Biochemist: The target is an ACT domain-containing protein from Actinomycetes: MAGETDLRVLVASMSPEAVPGHWFFGTIEPGTMVDAVATVLEPEGLSVVVGRSEADRLGFDTTHAYRWITLRVHSSLDAVGLTAAVAAALTENGISCNVMAGAFHDHLFVPAARLEDALVALKQLSARDRA

The starting minibinder is: MKVKEAKKEDFSPLEYDKYYKEKDVEVDGKEYIAALLEKDGERVIAVFDENNDSVSFIIDEGEEFSKEEAEEIVKEAIA

Predicted starting complex, target first:
Amino acid sequence: MAGETDLRVLVASMSPEAVPGHWFFGTIEPGTMVDAVATVLEPEGLSVVVGRSEADRLGFDTTHAYRWITLRVHSSLDAVGLTAAVAAALTENGISCNVMAGAFHDHLFVPAARLEDALVALKQLSARDRA
Amino acid sequence: MKVKEAKKEDFSPLEYDKYYKEKDVEVDGKEYIAALLEKDGERVIAVFDENNDSVSFIIDEGEEFSKEEAEEIVKEAIA
Repeated sequence: MAGETDLRVLVASMSPEAVPGHWFFGTIEPGTMVDAVATVLEPEGLSVVVGRSEADRLGFDTTHAYRWITLRVHSSLDAVGLTAAVAAALTENGISCNVMAGAFHDHLFVPAARLEDALVALKQLSARDRA
Repeated sequence: MKVKEAKKEDFSPLEYDKYYKEKDVEVDGKEYIAALLEKDGERVIAVFDENNDSVSFIIDEGEEFSKEEAEEIVKEAIA
């Protein structure tokens, strides 16, 4: 079996961890120099996720900070359902979730005030499938 | 918790081997994150300011620290 595609194994081993820091979403003109941890091009411009220093420089609204959670498991390209399971767990706890897939890991951005609740929810989801 | 050594360095958000826990701390109207991590084989408390800049402190060991310990080390970090 090449790569991990078993949803139960992926959920049990996802290993959610906070990435320390405060992060902010905003939109800039494509081609603007930016130090961003994530970008996506949209019709409205280049949407970015940045730290406070860049958010201030770019004039973003910084009243609502986000916290970054990484799922340490390496999922295969054939993985199905991990994102859905994570989103469902956060929804059951009333937590807004902004999911981003990287080449090796899934990443989540949640409201800063909800970080601990989100980590608990994800760890409980993971522990449920280990049993 | 006993601090063994303090280092001021640019601690990249992804430059840790293990995350244990963190505490939010407010000092003088500013918010900080004190994160208990393992980095390069050493147990550290890394203090992050509002700009995600950090100072780290090597500690003996542990997977827990109190809010009061977090406040103390944040005050040391900004002194």

All structures and binding outcomes here are computed predictions, not measurements.

Does the binder mutation pair Y16R/E50K leave binding better or worse?

Structural biologist: Worse, by prediction, so the starting design remains the baseline. Binder Tyr16 lies against target Pro20 and Arg72 and hydrogen-bonds to Ala18's backbone, while binder Glu50's backbone bonds to target Arg52. The variant has no reliable pose; positive charges near those arginines may be unwelcome.

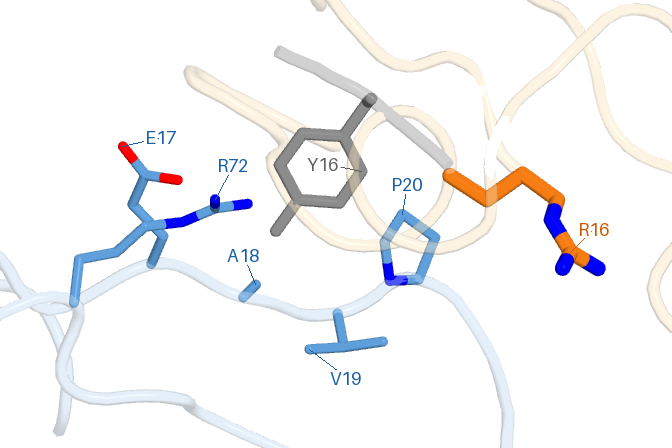
Y16R overlaid on the earlier pose, with the old side chain gray, the new one orange, and target residues, including Pro20 and Arg72, blue. Dashes in these pictures mark polar contacts in a single prediction; a bond that most other predictions lack is treated as absent in the text.

Biochemist: Pick the word for S12K/K18R: stronger or weaker?

Structural biologist: Stronger in the model, and it becomes the baseline. Neither new side chain holds a target contact, and the old Lys18 only grazes target Glu17. Binder Tyr19 gains contact with target Pro20, so the benefit may be indirect.

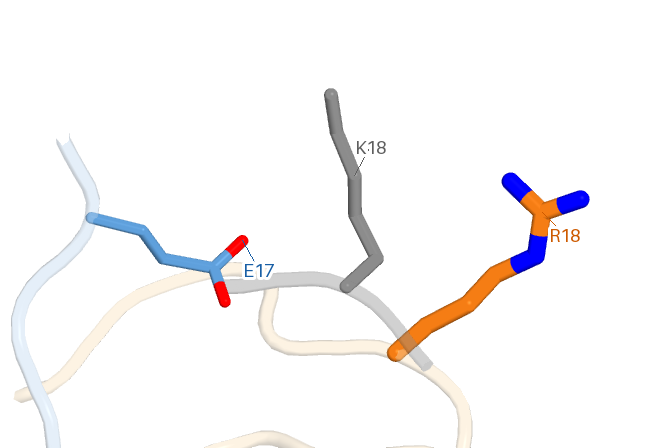
K18R with target Glu17.

Biochemist: Is binding preserved with Y16K?

Structural biologist: No, predicted binding falls sharply, and the baseline stays. In the binder's loop, Tyr16 rests on target Pro20, whereas the lysine variant cannot be placed confidently. An aromatic face probably suits proline's ring better than a flexible, charged chain.

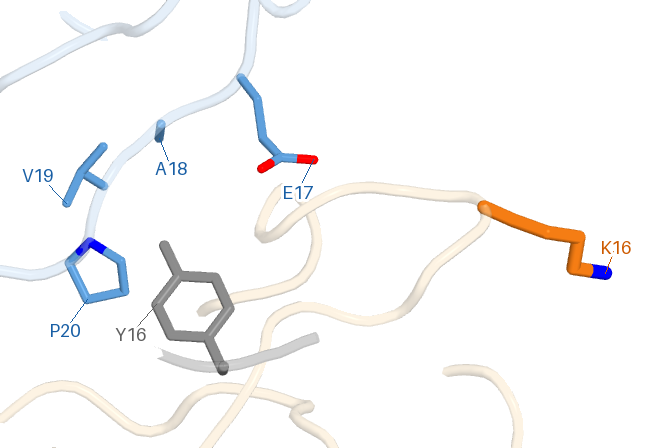
Y16K overlaid on the earlier pose, with target Glu17 through Pro20.

Biochemist: Could D24E/N51D weaken the interaction?

Structural biologist: Unlikely; it is predicted to stay similar, and the pair is not kept. Glu24 turns a marginal contact with target Arg67 into a salt bridge. Asp51 still touches target Ser53 and adds a hydrogen bond to its backbone. These extra contacts bring no evident advantage.

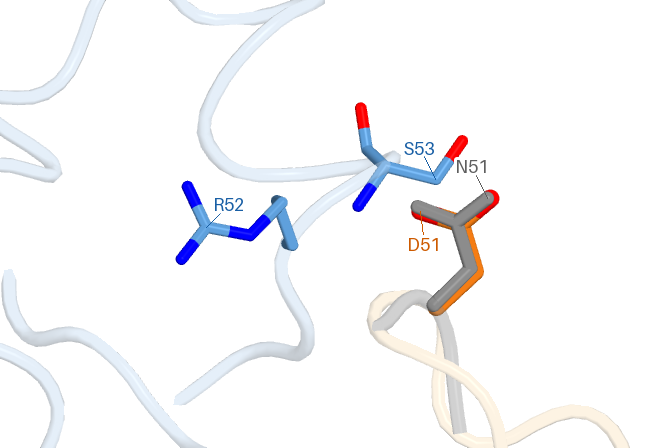
N51D with target Arg52 and Ser53.

Biochemist: Label L14W/F48A as gain, loss or neutral.

Structural biologist: A large predicted loss, with no dependable pose, so it is dropped. Baseline Leu14 nestles among target Val19, Trp68 and Thr70, and Phe48, on the binder's third strand, meets target Pro20. Tryptophan might crowd its site, or alanine might leave a gap.

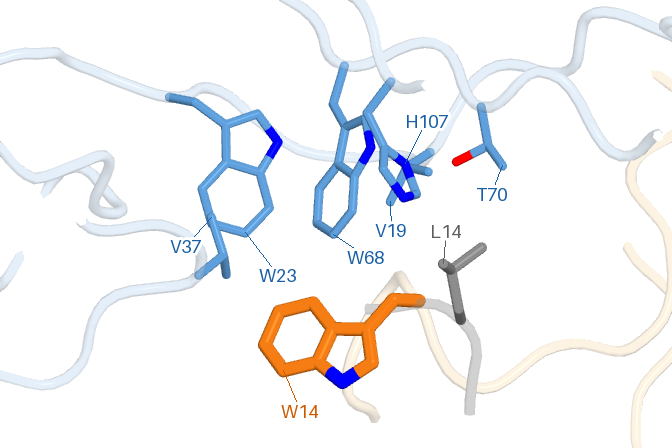
L14W with target residues including Val19, Trp68 and Thr70.

Biochemist: Should E22L/N52S count as a gain of binding?

Structural biologist: No, it loses heavily in the prediction and is discarded. Baseline Glu22 forms a salt bridge with target Arg67, while binder Asn52 touches target Gly21 and hydrogen-bonds to His22's backbone. The variant's placement is uncertain, but leucine cannot pair charges and serine may be too short.

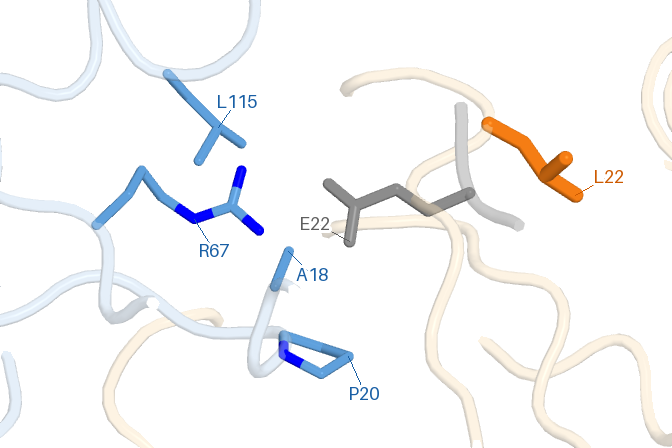
E22L overlaid on the earlier pose, with target Pro20 and Arg67.

Biochemist: Tell me whether P13G/E50R binds better or worse than the baseline.

Structural biologist: Far worse, as modelled, with no convincing pose, so neither is kept. In the baseline's loops, Pro13 contacts target Trp68 and Glu50 contacts target Arg52. Glycine may loosen its loop, and the new arginine may repel Arg52.

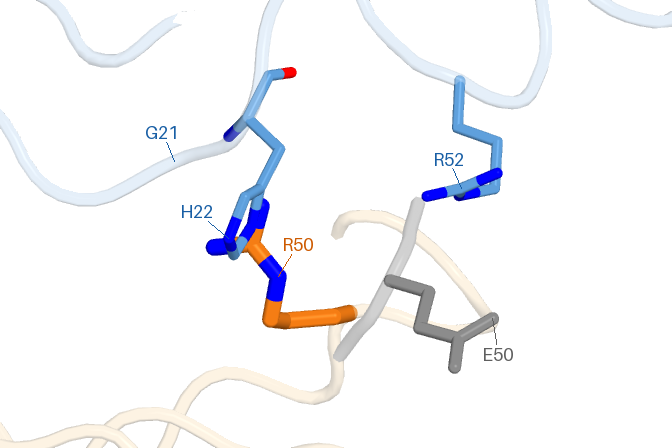
E50R overlaid on the earlier pose, with target Gly21, His22 and Arg52.

Biochemist: Stronger or weaker for E64D?

Structural biologist: Neither; predicted binding is about equal, and the baseline stands. This loop position has no lasting target contact with either acid. Binder Asn51 loses touch with target Ser53, at no apparent cost.

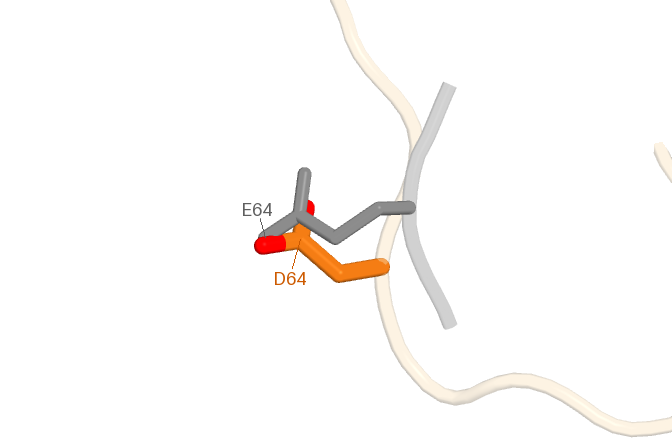
E64D, with no target residue close enough to draw.

Biochemist: Does Y16V/N51Q preserve binding?

Structural biologist: No, computed binding is reduced, so the pair is set aside. Val16 gives up tyrosine's packing on target Pro20 and only brushes Arg72, while Gln51 loses target Ser53. Binder Asn52 also leaves target Gly21 and His22. New contacts elsewhere, including a salt bridge from binder Asp24 to target Arg67, apparently fail to compensate.

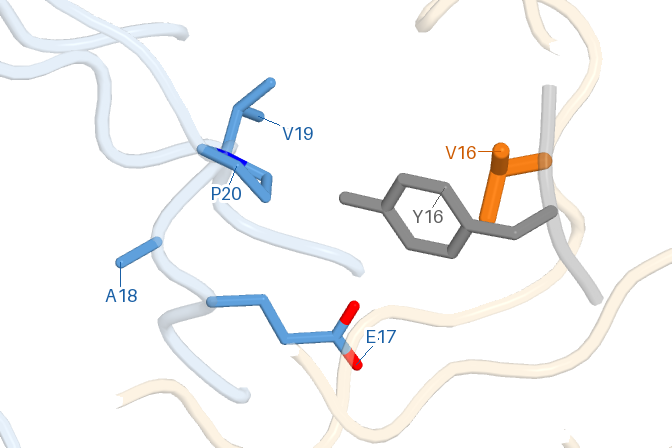
Y16V with target Glu17 through Pro20.

Biochemist: Could D24E/K39Y weaken binding?

Structural biologist: Unlikely; it is expected to strengthen it, and both join the baseline. On the binder's first strand, the longer Glu24 forms a salt bridge with target Arg67, which aspartate scarcely reaches. Binder position 39 makes no steady target contact before or after. That same bridge brings no net gain in D24E/N51D, so it cannot take sole credit.

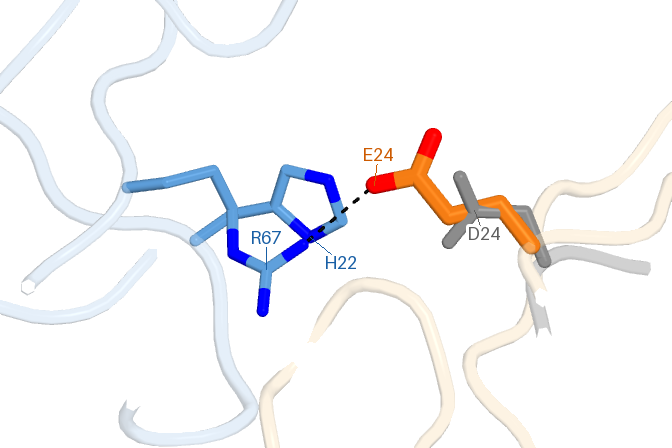
D24E with target His22 and Arg67.

Biochemist: Is Y19L a gain, a loss or neutral?

Structural biologist: A predicted gain, and it is carried forward. On the first strand, Leu19 keeps tyrosine's contacts with target Glu17 and Pro20, loses Ala18, and adds a backbone hydrogen bond to Glu17. The smaller side chain may let the strand settle closer. Binder Leu14 also picks up target Thr70.

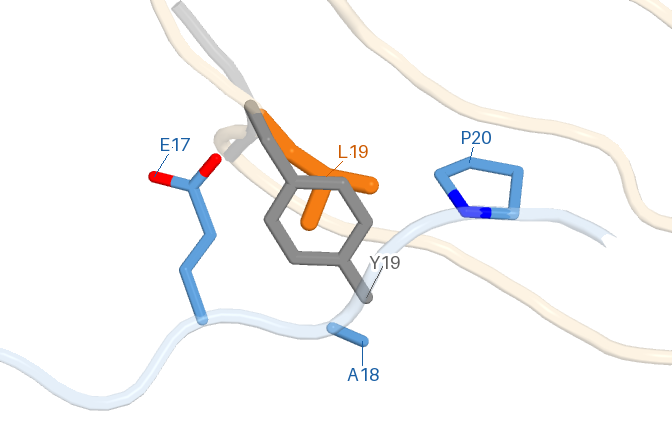
Y19L with target Glu17, Ala18 and Pro20.

Biochemist: Should L19M/F48V be considered a gain?

Structural biologist: No, modelled binding drops steeply, and the baseline holds. Met19 keeps the backbone bond to target Glu17 but trades Pro20 for Ala18. Val48 only skims target Pro20 and Gly21. Poorer coverage of that proline is a plausible cause, although binder Phe11 now reaches it.

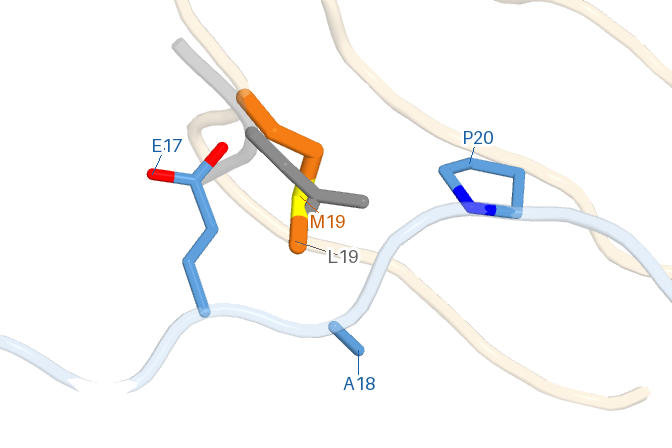
L19M with target Glu17, Ala18 and Pro20.

Biochemist: Does I33A leave binding better or worse?

Structural biologist: Much worse, by prediction, so isoleucine stays. From the binder's second strand, Ile33 covers target Pro20, Gly21 and His22. The variant lacks a trustworthy pose, and alanine is probably too small to support that target loop.

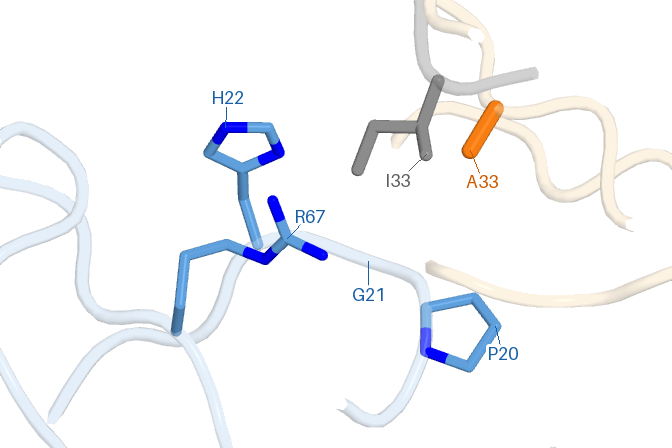
I33A with target Pro20, Gly21, His22 and Arg67.

Biochemist: Which word fits L14G/L19M, stronger or weaker?

Structural biologist: Neither; predicted binding is about level, and the baseline is unchanged. Gly14 abandons target Val19, Trp68 and Thr70, and binder Tyr16 leaves target Pro20. Met19 retains leucine's contacts and adds target Ala18. Binder Pro13 reaches target Val19, and binder Arg18 pairs with target Glu17, though it also nears the like-charged Arg72. These shifts may cancel out.

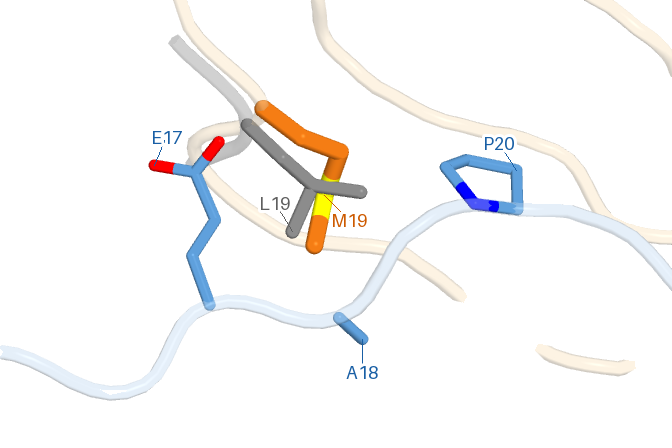
L19M with target Glu17, Ala18 and Pro20.

Biochemist: Is binding preserved with L14F?

Structural biologist: Yes, essentially preserved in the model, though the mutation is not adopted. Phe14 keeps leucine's contacts with target Val19, Trp68 and Thr70 and adds His107. This patch seems to accept a larger side chain without rewarding it.

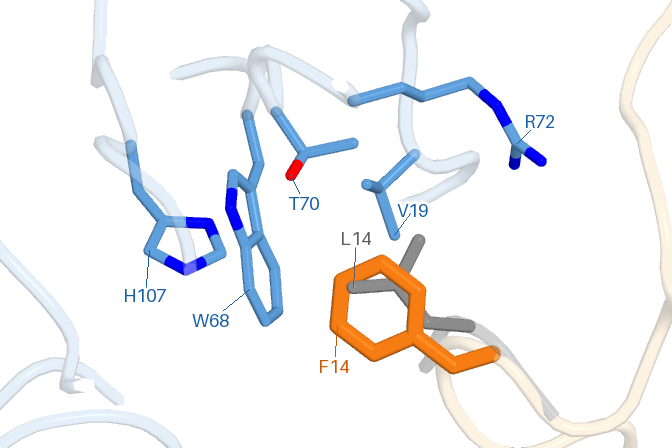
L14F with target Val19, Trp68, Thr70 and His107.

Biochemist: Could E22L weaken the interaction?

Structural biologist: Yes, it is predicted to weaken it greatly, so glutamate stays. Leu22 touches target Pro20 but forfeits the salt bridge to Arg67, and binder Leu19 loses its backbone bond to target Glu17. Nonpolar contact apparently cannot replace this charge pair.

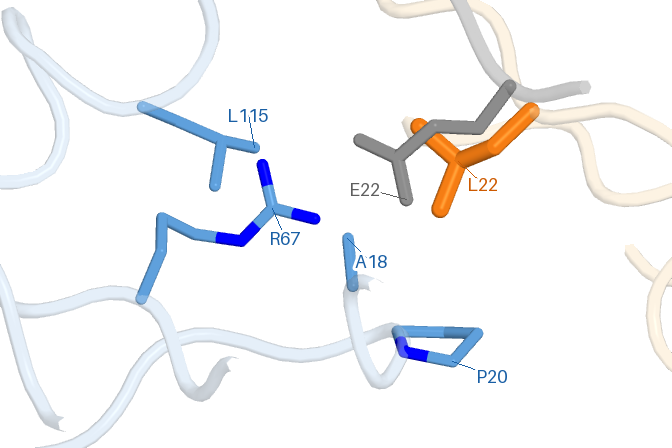
E22L with target Ala18, Pro20, Arg67 and Leu115.

Biochemist: Which design comes out best overall?

Structural biologist: The one carrying S12K/K18R/Y19L/D24E/K39Y, which has a confidently modelled interface and is predicted to bind far better than the start: MKVKEAKKEDFKPLEYDRLYKEKEVEVDGKEYIAALLEYDGERVIAVFDENNDSVSFIIDEGEEFSKEEAEEIVKEAIA

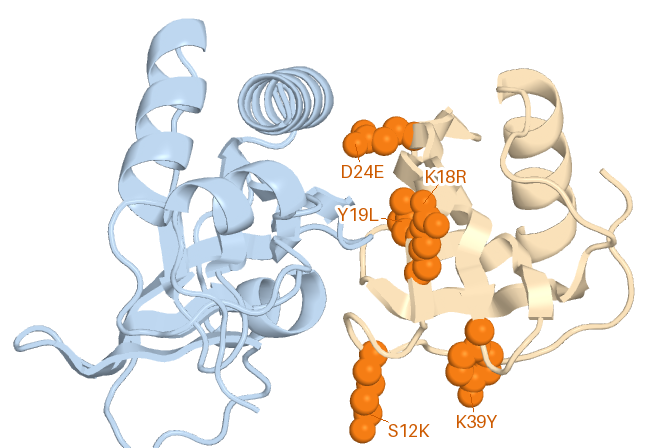
The final complex, with the target pale blue, the binder pale orange, and side chains that differ from the start as orange spheres.

Biochemist: What does this target want from a binder?

Structural biologist: The predictions favor nonpolar packing around target Pro20, supplied by the binder's aromatic Tyr16, bulky Ile33, Leu19 and probably Phe48, which is only changed alongside other mutations. They also favor acidic side chains facing target Arg67, clearly at binder position 22 and less certainly at 24. Hydrogen bonds from binder Leu19's backbone to target Glu17, and from binder Asn52 to target His22's backbone, accompany that packing. Binder position 14 looks more forgiving, accepting phenylalanine or, together with L19M, glycine.

They disfavor shrinking the binder's Ile33, making Glu22 nonpolar or putting a positive charge at 16. Paired mutations also caution against small side chains at 48 and positive ones at 50, beside target Arg52.